Point mutations in a nanobody against a ubiquitin-like protein

The target was a ubiquitin-like protein from a bilaterian animal, and the binder was a nanobody of 115 residues.

Target sequence: MSSSVPADMINLRLILVSGKTKEFLYSPNDSAADIAKHVYDNWPMDWEEEQVSSPNILRLIYQGRFLHGNVTLGALKLPLGKTTVMHLVARETLPEPNSQGQRNREKTGESNCCVIL

Starting nanobody: QVQLQESGGGLVQPGGSLRLSCAASGSISSLYGVGWYRQPPGKQREWVATIYRSGVLNYADSVKGRFAISRDNAKNTVYLQMNDLKPEDTAVYYCNALSDYELSWGQGTQVTVSS

Folding the sequences together gives this model.
Amino acid sequence: MSSSVPADMINLRLILVSGKTKEFLYSPNDSAADIAKHVYDNWPMDWEEEQVSSPNILRLIYQGRFLHGNVTLGALKLPLGKTTVMHLVARETLPEPNSQGQRNREKTGESNCCVIL
Amino acid sequence: QVQLQESGGGLVQPGGSLRLSCAASGSISSLYGVGWYRQPPGKQREWVATIYRSGVLNYADSVKGRFAISRDNAKNTVYLQMNDLKPEDTAVYYCNALSDYELSWGQGTQVTVSS
């Protein structure tokens, strides 16, 4: 076993709610939305039972919270050359309230984050 | 929305064991997954382990072989058995649940590993 992560890339280990995992390489400039689209377009064969109808319903969870689609891996300060675990889930809507326990802006102004028009 | 309450934290010597519990306000069999996270002093929160609705388990590399996650659907409770504890395991431990529409968090339980 000698897989190494390129020093300028981030290896994401993505885990589905079924518990299946797959690793993908991304750059710090890739956003959560870019990653969702890439995973959709390169859907692993052994994830057939979890196939989704559109990349737009895929969301990443990091550190127990959903990532906004425009957040890049570099903005999260993920370590280059290393593996980071995230969950990948399929939802048609992003749960607004974030934080729950903290719904400090469920309806005002967040036109960008989970507008899912 | 499910409410979660952690318990079982405490002070323990290196090499010791603790079992954390995460009690849910509703059926955990309907949740897509229940996981444990921890926040060490002065550091960012990090993922520890998750049990999924299917029964599959996943662990962070730093705890594999020492921690075991399990659940009891009849009691609506998820457990984290922590063995061979080290000072680096000192943290507030939170449980977290994924349902159809949102993530829910508990309030946390402190684990301190110190001689």
């Amino acid at each position: 076993m000698s897989s190494s992560v390129p020093a300028d890339m981030i290896n994401l280990r993505l885990i589905l709610v079924s518990g299946k995992t797959k690793e993908f390489l991304y750059s710090p400039n890739d956003s959560a939305a870019d990653i969702a689209k890439h995973v959709y377009d390169n859907w692993p064969m052994d994830w057939e039972e979890e196939q989704v109808s559109s990349p737009n319903i895929l969301r990443l969870i990091y550190q127990g919270r959903f990532l906004h689609g425009n957040v890049t891996l570099g903005a999260l300060k993920l370590p280059l050359g290393k593996t980071t675990v995230m969950h990948l889930v399929a939802r048609e809507t992003l749960p607004e309230p974030n934080s729950q326990g903290q719904r400090n802006r469920e309806k005002t102004g967040e036109s960008n984050c989970c507008v899912i028009l | 929305q499910v409410q979660l309450q952690e318990s079982g934290g405490g002070l323990v010597q290196p090499g010791g064991s603790l079992r954390l519990s995460c009690a849910a306000s509703g059926s955990i069999s309907s949740l897509y997954g229940v996981g444990w996270y921890r926040q060490p002093p002065g550091k960012q929160r990090e993922w520890v382990a998750t049990i999924y609705r299917s029964g599959v388990l996943n662990y962070a590399d730093s705890v594999k072989g020492r921690f075991a996650i399990s659940r009891d659907n009849a009691k609506n409770t998820v457990y984290l058995q922590m063995n061979d504890l080290k000072p680096e395991d000192t943290a507030v431990y939170y449980c977290n649940a994924l349902s159809d529409y949102e993530l829910s968090w508990g309030q946390g339980t402190q684990v301190t590993v110190s001689s």

The site was a face of β-strands and adjoining loops, with a largely nonpolar surface (Ile15, Val17, Ile61, Phe66, Val85, His87, Val89) bordered by Arg13, Gln63, Arg65, Arg91 and Glu92. The nanobody met it with both its CDR loops and its framework. Residues are numbered sequentially along each chain, not by an antibody scheme, and every mutation is in the binder. All structures and outcomes came from computation, and none from experiment.

Variant 1. Thr50→Ser + Tyr52→Leu + Asp100→Glu + Tyr101→Ile scored far below the starting design. Tyr52 in CDR2 had lain against the target's Ile15, Val17, Gly19 and His87 and hydrogen-bonded to His87, while the other mutated residues only grazed the target. The variant could not be placed reliably. Losing the tyrosine was a plausible cause, though not an isolated one.

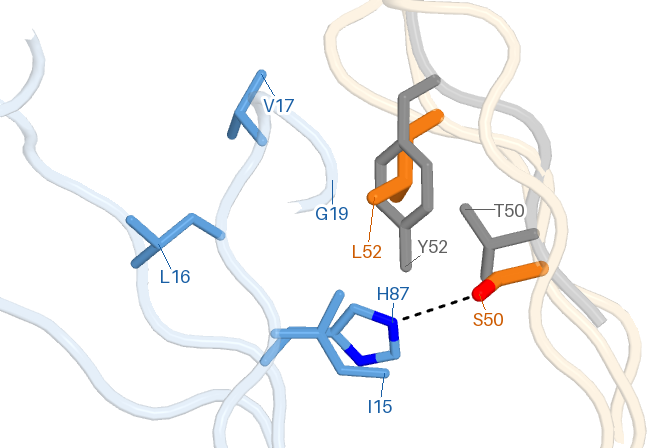
Tyr52→Leu and Thr50→Ser near Ile15, Val17 and His87, with old side chains gray, new ones orange and target residues blue. In every panel, a dashed line is a polar contact in that particular model; the description keeps to bonds found in a majority of the models.

Variant 2. Thr50→Arg came out far behind in the prediction. This CDR2 threonine had just brushed the target's His87, and with arginine no dependable binding mode emerged. A long, charged side chain probably fitted poorly beside the histidine.

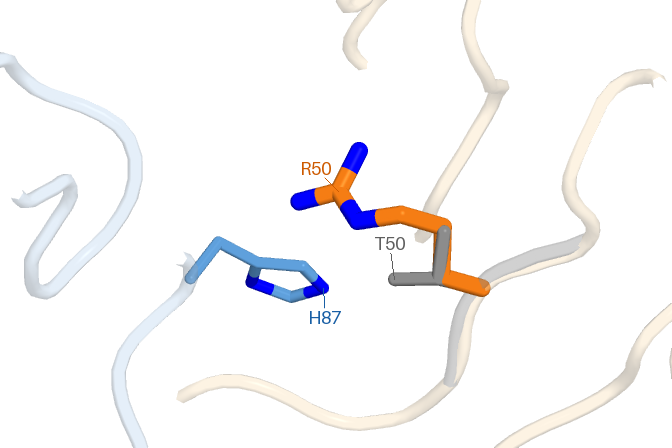
Thr50→Arg beside His87, overlaid on the earlier pose.

Variant 3. Leu98→Asn ranked lower than the starting design. The CDR3 leucine had rested on the target's Ile61, and the variant's placement was uncertain. A polar amide was presumably a poor partner for that hydrocarbon surface.

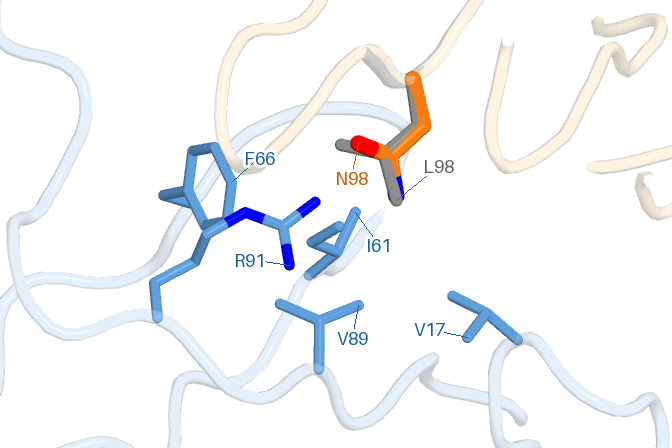
Leu98→Asn near Ile61, Phe66 and Val89, overlaid on the earlier pose.

Variant 4. Val56→Tyr + Asn58→Tyr + Glu102→Phe + Leu103→Met was predicted to be strongly deleterious. Val56 had contacted the target's Gly19, Asn58 its Ile15, and Leu103 its Ile61, Arg65 and Phe66; Glu102 had no regular partner. The added rings may have crowded the interface, but without a trustworthy model the cause stayed open.

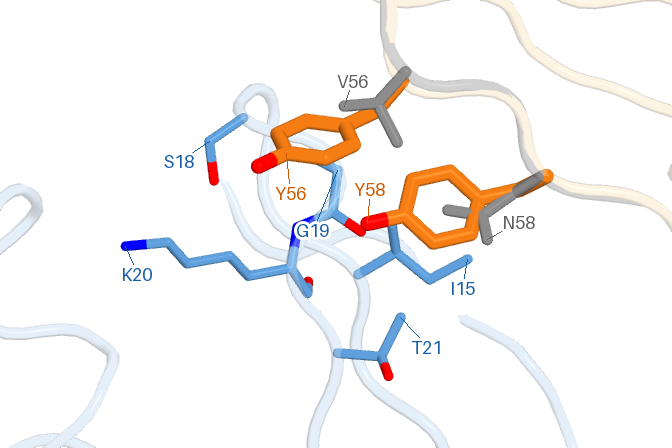
Val56→Tyr and Asn58→Tyr near Ile15, Gly19 and Thr21, overlaid on the earlier pose.

Variant 5. Gly33→Met came out far ahead in the prediction and became the running best. The CDR1 glycine had made no stable contact, whereas methionine reached the target's His87, its flexible nonpolar chain probably filling an empty space. The nanobody shifted, and its Trp105 gained a hydrogen bond to the Gly64 backbone. The gain came despite losing the salt bridge from binder Asp61 to Arg13 and the contact from Leu98 to Ile61.

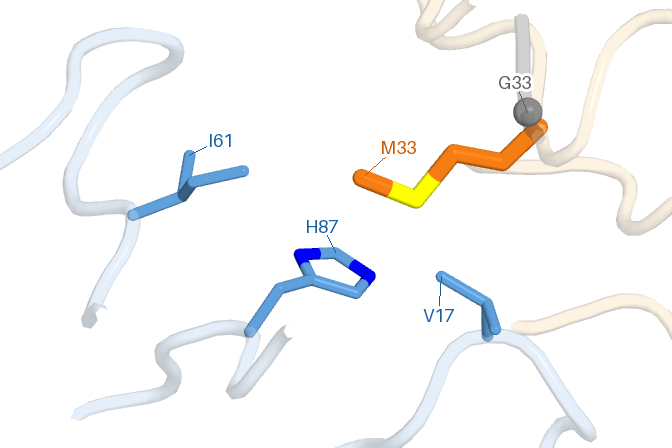
Gly33→Met with the target's Val17, Ile61 and His87.

Variant 6. Thr50→Lys + Asn96→Arg + Leu103→Pro + Ser104→Asp was far inferior to the running best by the score, and gave no credible complex. Thr50 had lightly touched the target's His87 and Asn96 its Gly64, while Ser104 had no steady partner. Another long cation at position 50, or proline replacing the well-packed Leu103, could have been responsible.

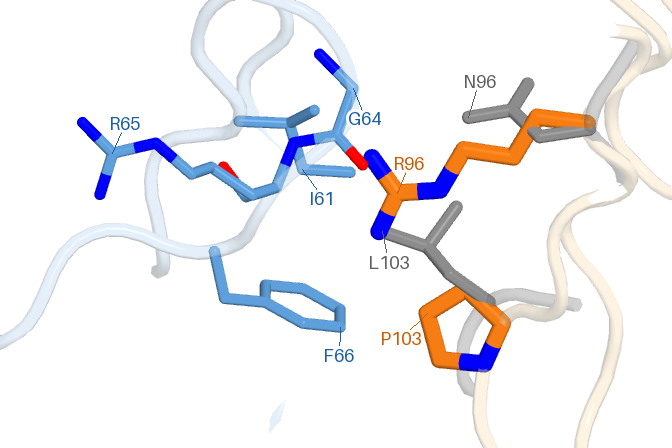
Leu103→Pro and Asn96→Arg near Ile61, Gly64 and Phe66, overlaid on the earlier pose.

Variant 7. Asn58→Gly was predicted to be neutral and was not kept. Contact with the target's Ile15 disappeared, but the nanobody shifted, restoring the Asp61 salt bridge to Arg13 and bringing Trp105 against Gln63, while a backbone hydrogen bond to Gln63 was lost. Either the asparagine contributed little or these changes offset one another.

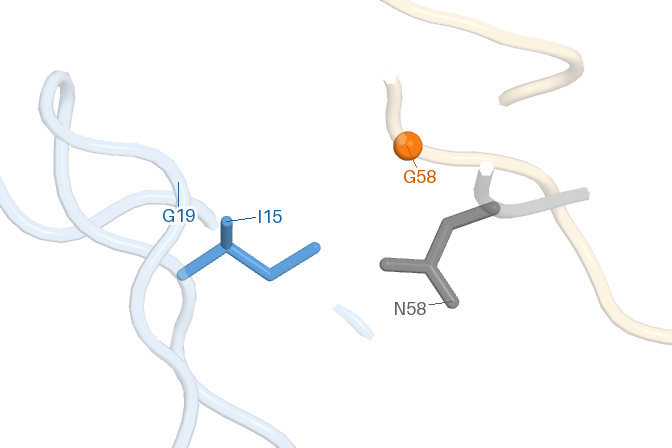
Asn58→Gly near the target's Ile15 and Gly19.

Variant 8. Asp100→Asn scored level with the running best, which stayed in place. Neither side chain at this CDR3 position engaged the target consistently, so removing the charge apparently mattered little.

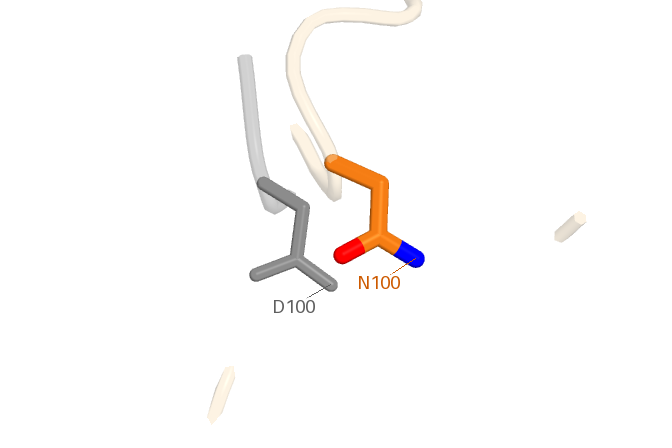
Asp100→Asn, with no target residue close enough to be drawn.

Variant 9. Tyr52→Val + Leu103→Tyr ranked much lower. Of the target residues that Tyr52 had covered, valine kept only Val17. Tyr103 held Ile61 and Phe66 but exchanged Arg65 for Gly64, and Trp105 lost its hydrogen bond. New hydrogen bonds from binder Thr50 to His87 and from Ser54 to the Ser18 backbone evidently did not compensate.

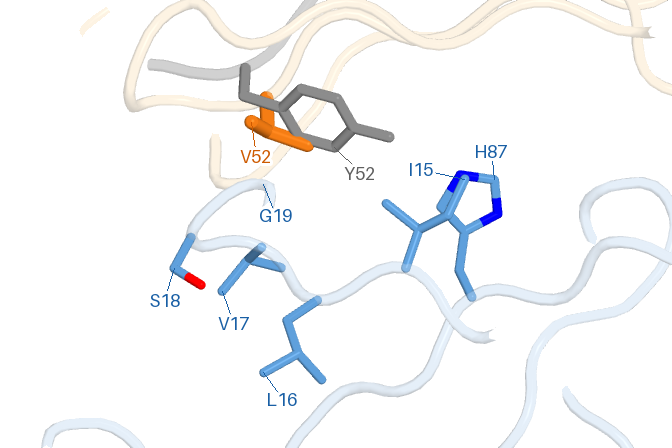
Tyr52→Val near the target's Ile15, Val17, Gly19 and His87.

Variant 10. Leu98→Phe left the ranking essentially unchanged and was not adopted. Leucine, by then resting on the target's Val89, gave way to a ring that also reached Val17 and Phe66, and Ser54 bonded to the Ser18 backbone. The position seemed to accept either nonpolar residue, and the extra contacts brought no predicted benefit.

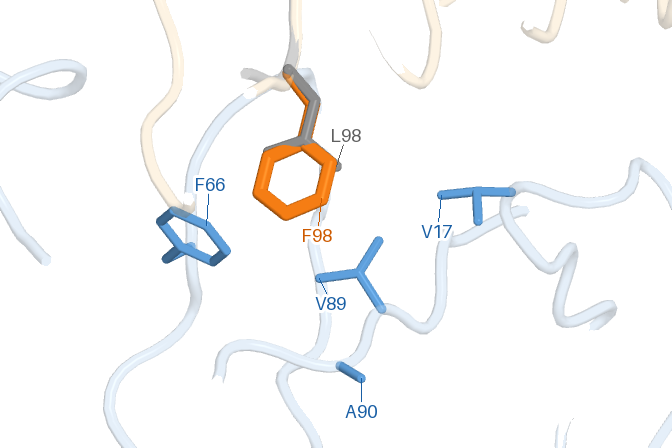
Leu98→Phe near Val17, Phe66 and Val89, with the old binder overlaid on the new pose.

Variant 11. Tyr32→Lys + Asn58→Arg scored above the running best and replaced it. Lys32 in CDR1 preserved the tyrosine's contact with the target's Val17. Arg58 kept Ile15, extended to Thr21 and hydrogen-bonded to the Gly19 backbone, and the Asp61 salt bridge returned. Arginine's reach and hydrogen-bond donors suit an exposed backbone carbonyl, but neither mutation was tested alone.

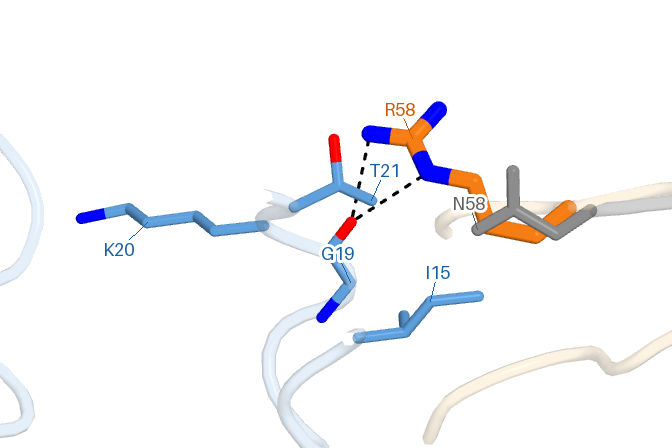
Asn58→Arg with the target's Ile15, Gly19 and Thr21.

Variant 12. Tyr101→Glu came out about even in the prediction, so the running best was retained. The CDR3 tyrosine had skimmed the target's Phe66 and Arg91. Glutamate lay against Arg91 and Glu92 and hydrogen-bonded to the Glu92 backbone. At the rim, such polar contacts may only repay the cost of displacing water.

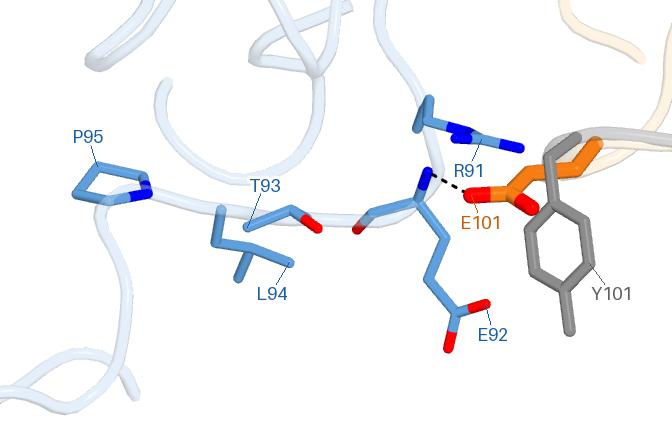
Tyr101→Glu beside the target's Arg91 and Glu92.

Variant 13. Thr50→Tyr + Tyr52→His + Arg58→Gln + Tyr101→Ile was predicted to be highly deleterious. Tyr50 settled on the target's His87, and Ile101 hardly reached Arg91. His52 bonded to the Val17 backbone but gave up Ile15, Gly19 and His87. Gln58 traded the arginine's contacts for hydrogen bonds to His87 and the Leu16 backbone, and Val56 left Gly19. The new polar bonds apparently could not replace the lost packing.

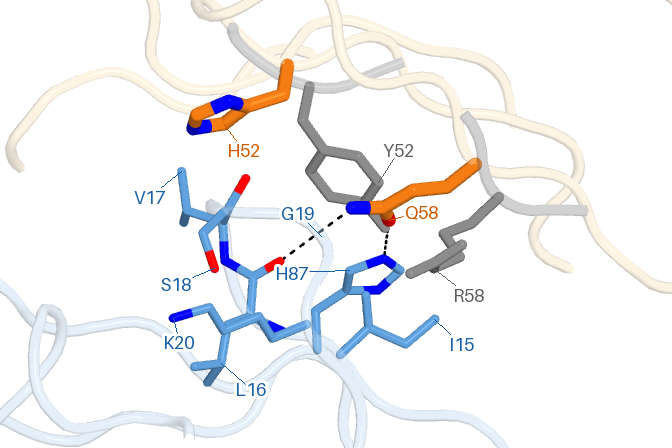
Tyr52→His and Arg58→Gln near Ile15, Leu16, Val17 and His87.

Variant 14. Tyr52→Arg + Ser54→Asp + Arg58→Tyr + Tyr101→Phe fell far below the running best in score. It replaced the CDR2 side chains that had engaged the target from Ile15 to Thr21, including Ser54 with its bond to the Ser18 backbone; Tyr101 had been marginal. No reliable arrangement was found, so the individual effects remained unknown.

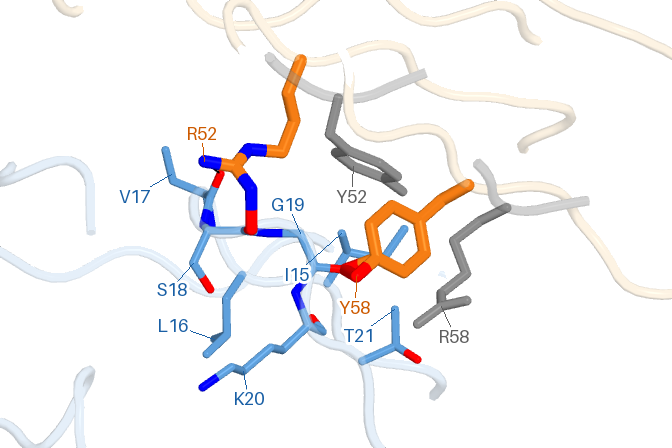
Tyr52→Arg and Arg58→Tyr near the target's Ile15, Val17, Gly19 and Thr21.

Variant 15. Ser30→Tyr + Ser54→Asn + Asp100→His + Tyr101→Glu was superior by the score and became the running best. Positions 30 and 100 made no lasting contact before or after, and Asn54 maintained the bond to the target's Ser18 backbone. Glu101 again met Arg91 and bonded to the Glu92 backbone. Since that mutation alone had been neutral, the contacts did not explain the gain.

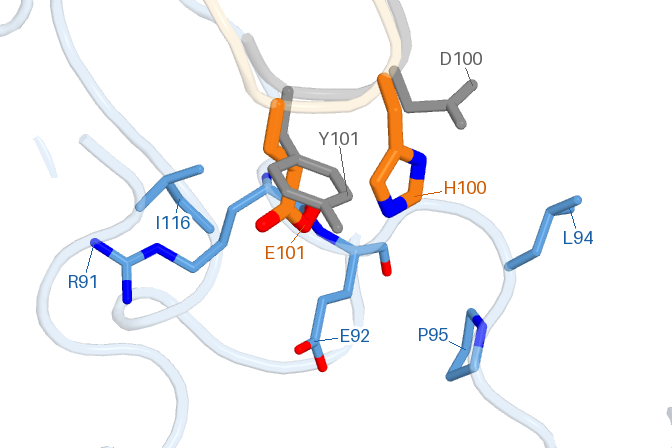
Tyr101→Glu and Asp100→His near the target's Arg91, Glu92 and Pro95.

Variant 16. Leu103→Glu ranked far lower. Glutamate stayed against the target's Arg65 but lost Ile61 and Phe66. Binder Leu98 picked up Phe66, while Trp105 lost its bond to Gly64. Despite the neighboring positive charge, this spot appeared to need nonpolar packing.

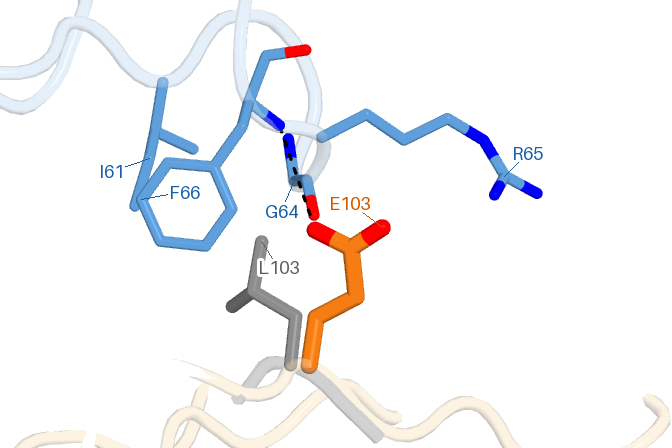
Leu103→Glu near the target's Ile61, Arg65 and Phe66.

Variant 17. Tyr52→Ile + Val56→Ile + Arg58→Ala + Glu101→Gln finished well behind in the prediction, by a large margin. Ile52 touched only the target's Val17, and Ile56 stayed on Gly19. Ala58 and Gln101 lost the backbone bonds to Gly19 and Glu92. In the shifted complex, Thr50 bonded to His87 and Asn96 to the Gly64 backbone, but the thinner CDR2 packing probably outweighed this.

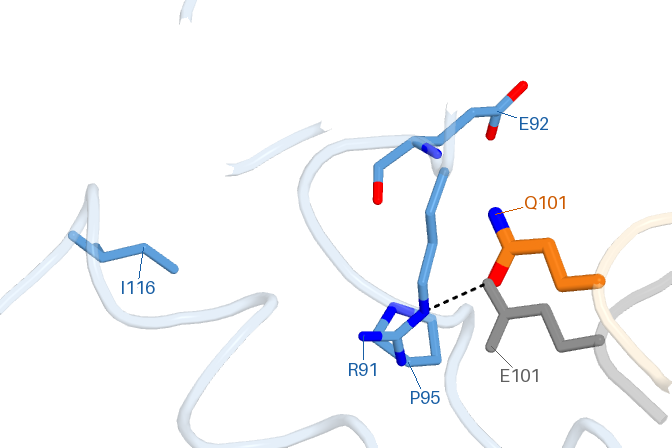
Glu101→Gln beside the target's Arg91 and Glu92.

Variant 18. Tyr52→Lys + Glu102→Met was predicted to be severely deleterious, with no convincing placement. Glu102 had lacked a steady partner, so the likelier cause was exchanging the broad ring on the target's Ile15, Val17, Gly19 and His87 for a narrow, charged chain.

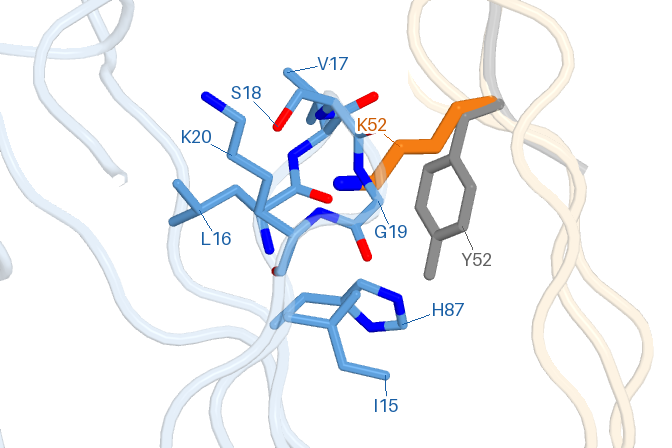
Tyr52→Lys near Ile15, Val17, Gly19 and His87, overlaid on the earlier pose.

The best design overall was variant 15, carrying Ser30→Tyr + Tyr32→Lys + Gly33→Met + Ser54→Asn + Asn58→Arg + Asp100→His + Tyr101→Glu. It ranked far higher than the start, with a confidently predicted interface.

Final nanobody: QVQLQESGGGLVQPGGSLRLSCAASGSISYLKMVGWYRQPPGKQREWVATIYRNGVLRYADSVKGRFAISRDNAKNTVYLQMNDLKPEDTAVYYCNALSHEELSWGQGTQVTVSS

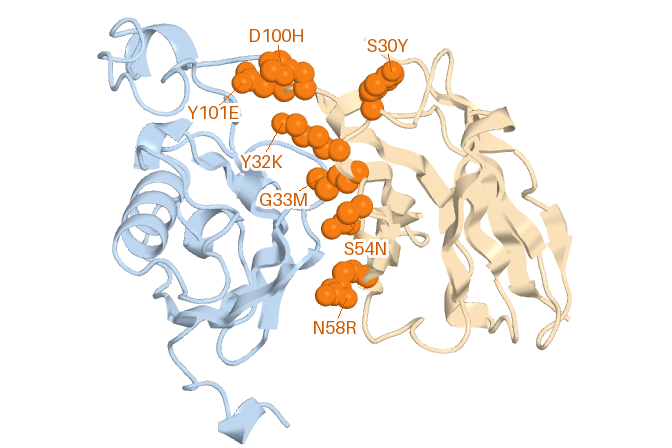
The final complex, with the target pale blue, the binder pale orange and side chains that differ from the start as orange spheres.

The predictions favored nonpolar coverage of the target's strands. Binder Met33 against His87 gave the only gain traced to a single mutation. Tyr52 spanned Ile15, Val17, Gly19 and His87, and every variant replacing it fared far worse, although all carried other mutations. Leu103 suited Ile61 and Phe66, and position 98 accepted leucine or phenylalanine. The framework, never mutated, placed Trp47 on Ile15, Val85 and His87, set Tyr37 and Trp105 on Gln63 and Gly64, and paired Asp61 with Arg13.

Around the edge, the favored design used polar side chains to reach the target's backbone: Asn54 to Ser18, Arg58 to Gly19 and Glu101 to Glu92, none shown to help on its own. The predictions argued against a long cation at position 50, asparagine at 98, an acid at 103 and giving up Tyr52, and new hydrogen bonds did not rescue variants that lost central packing.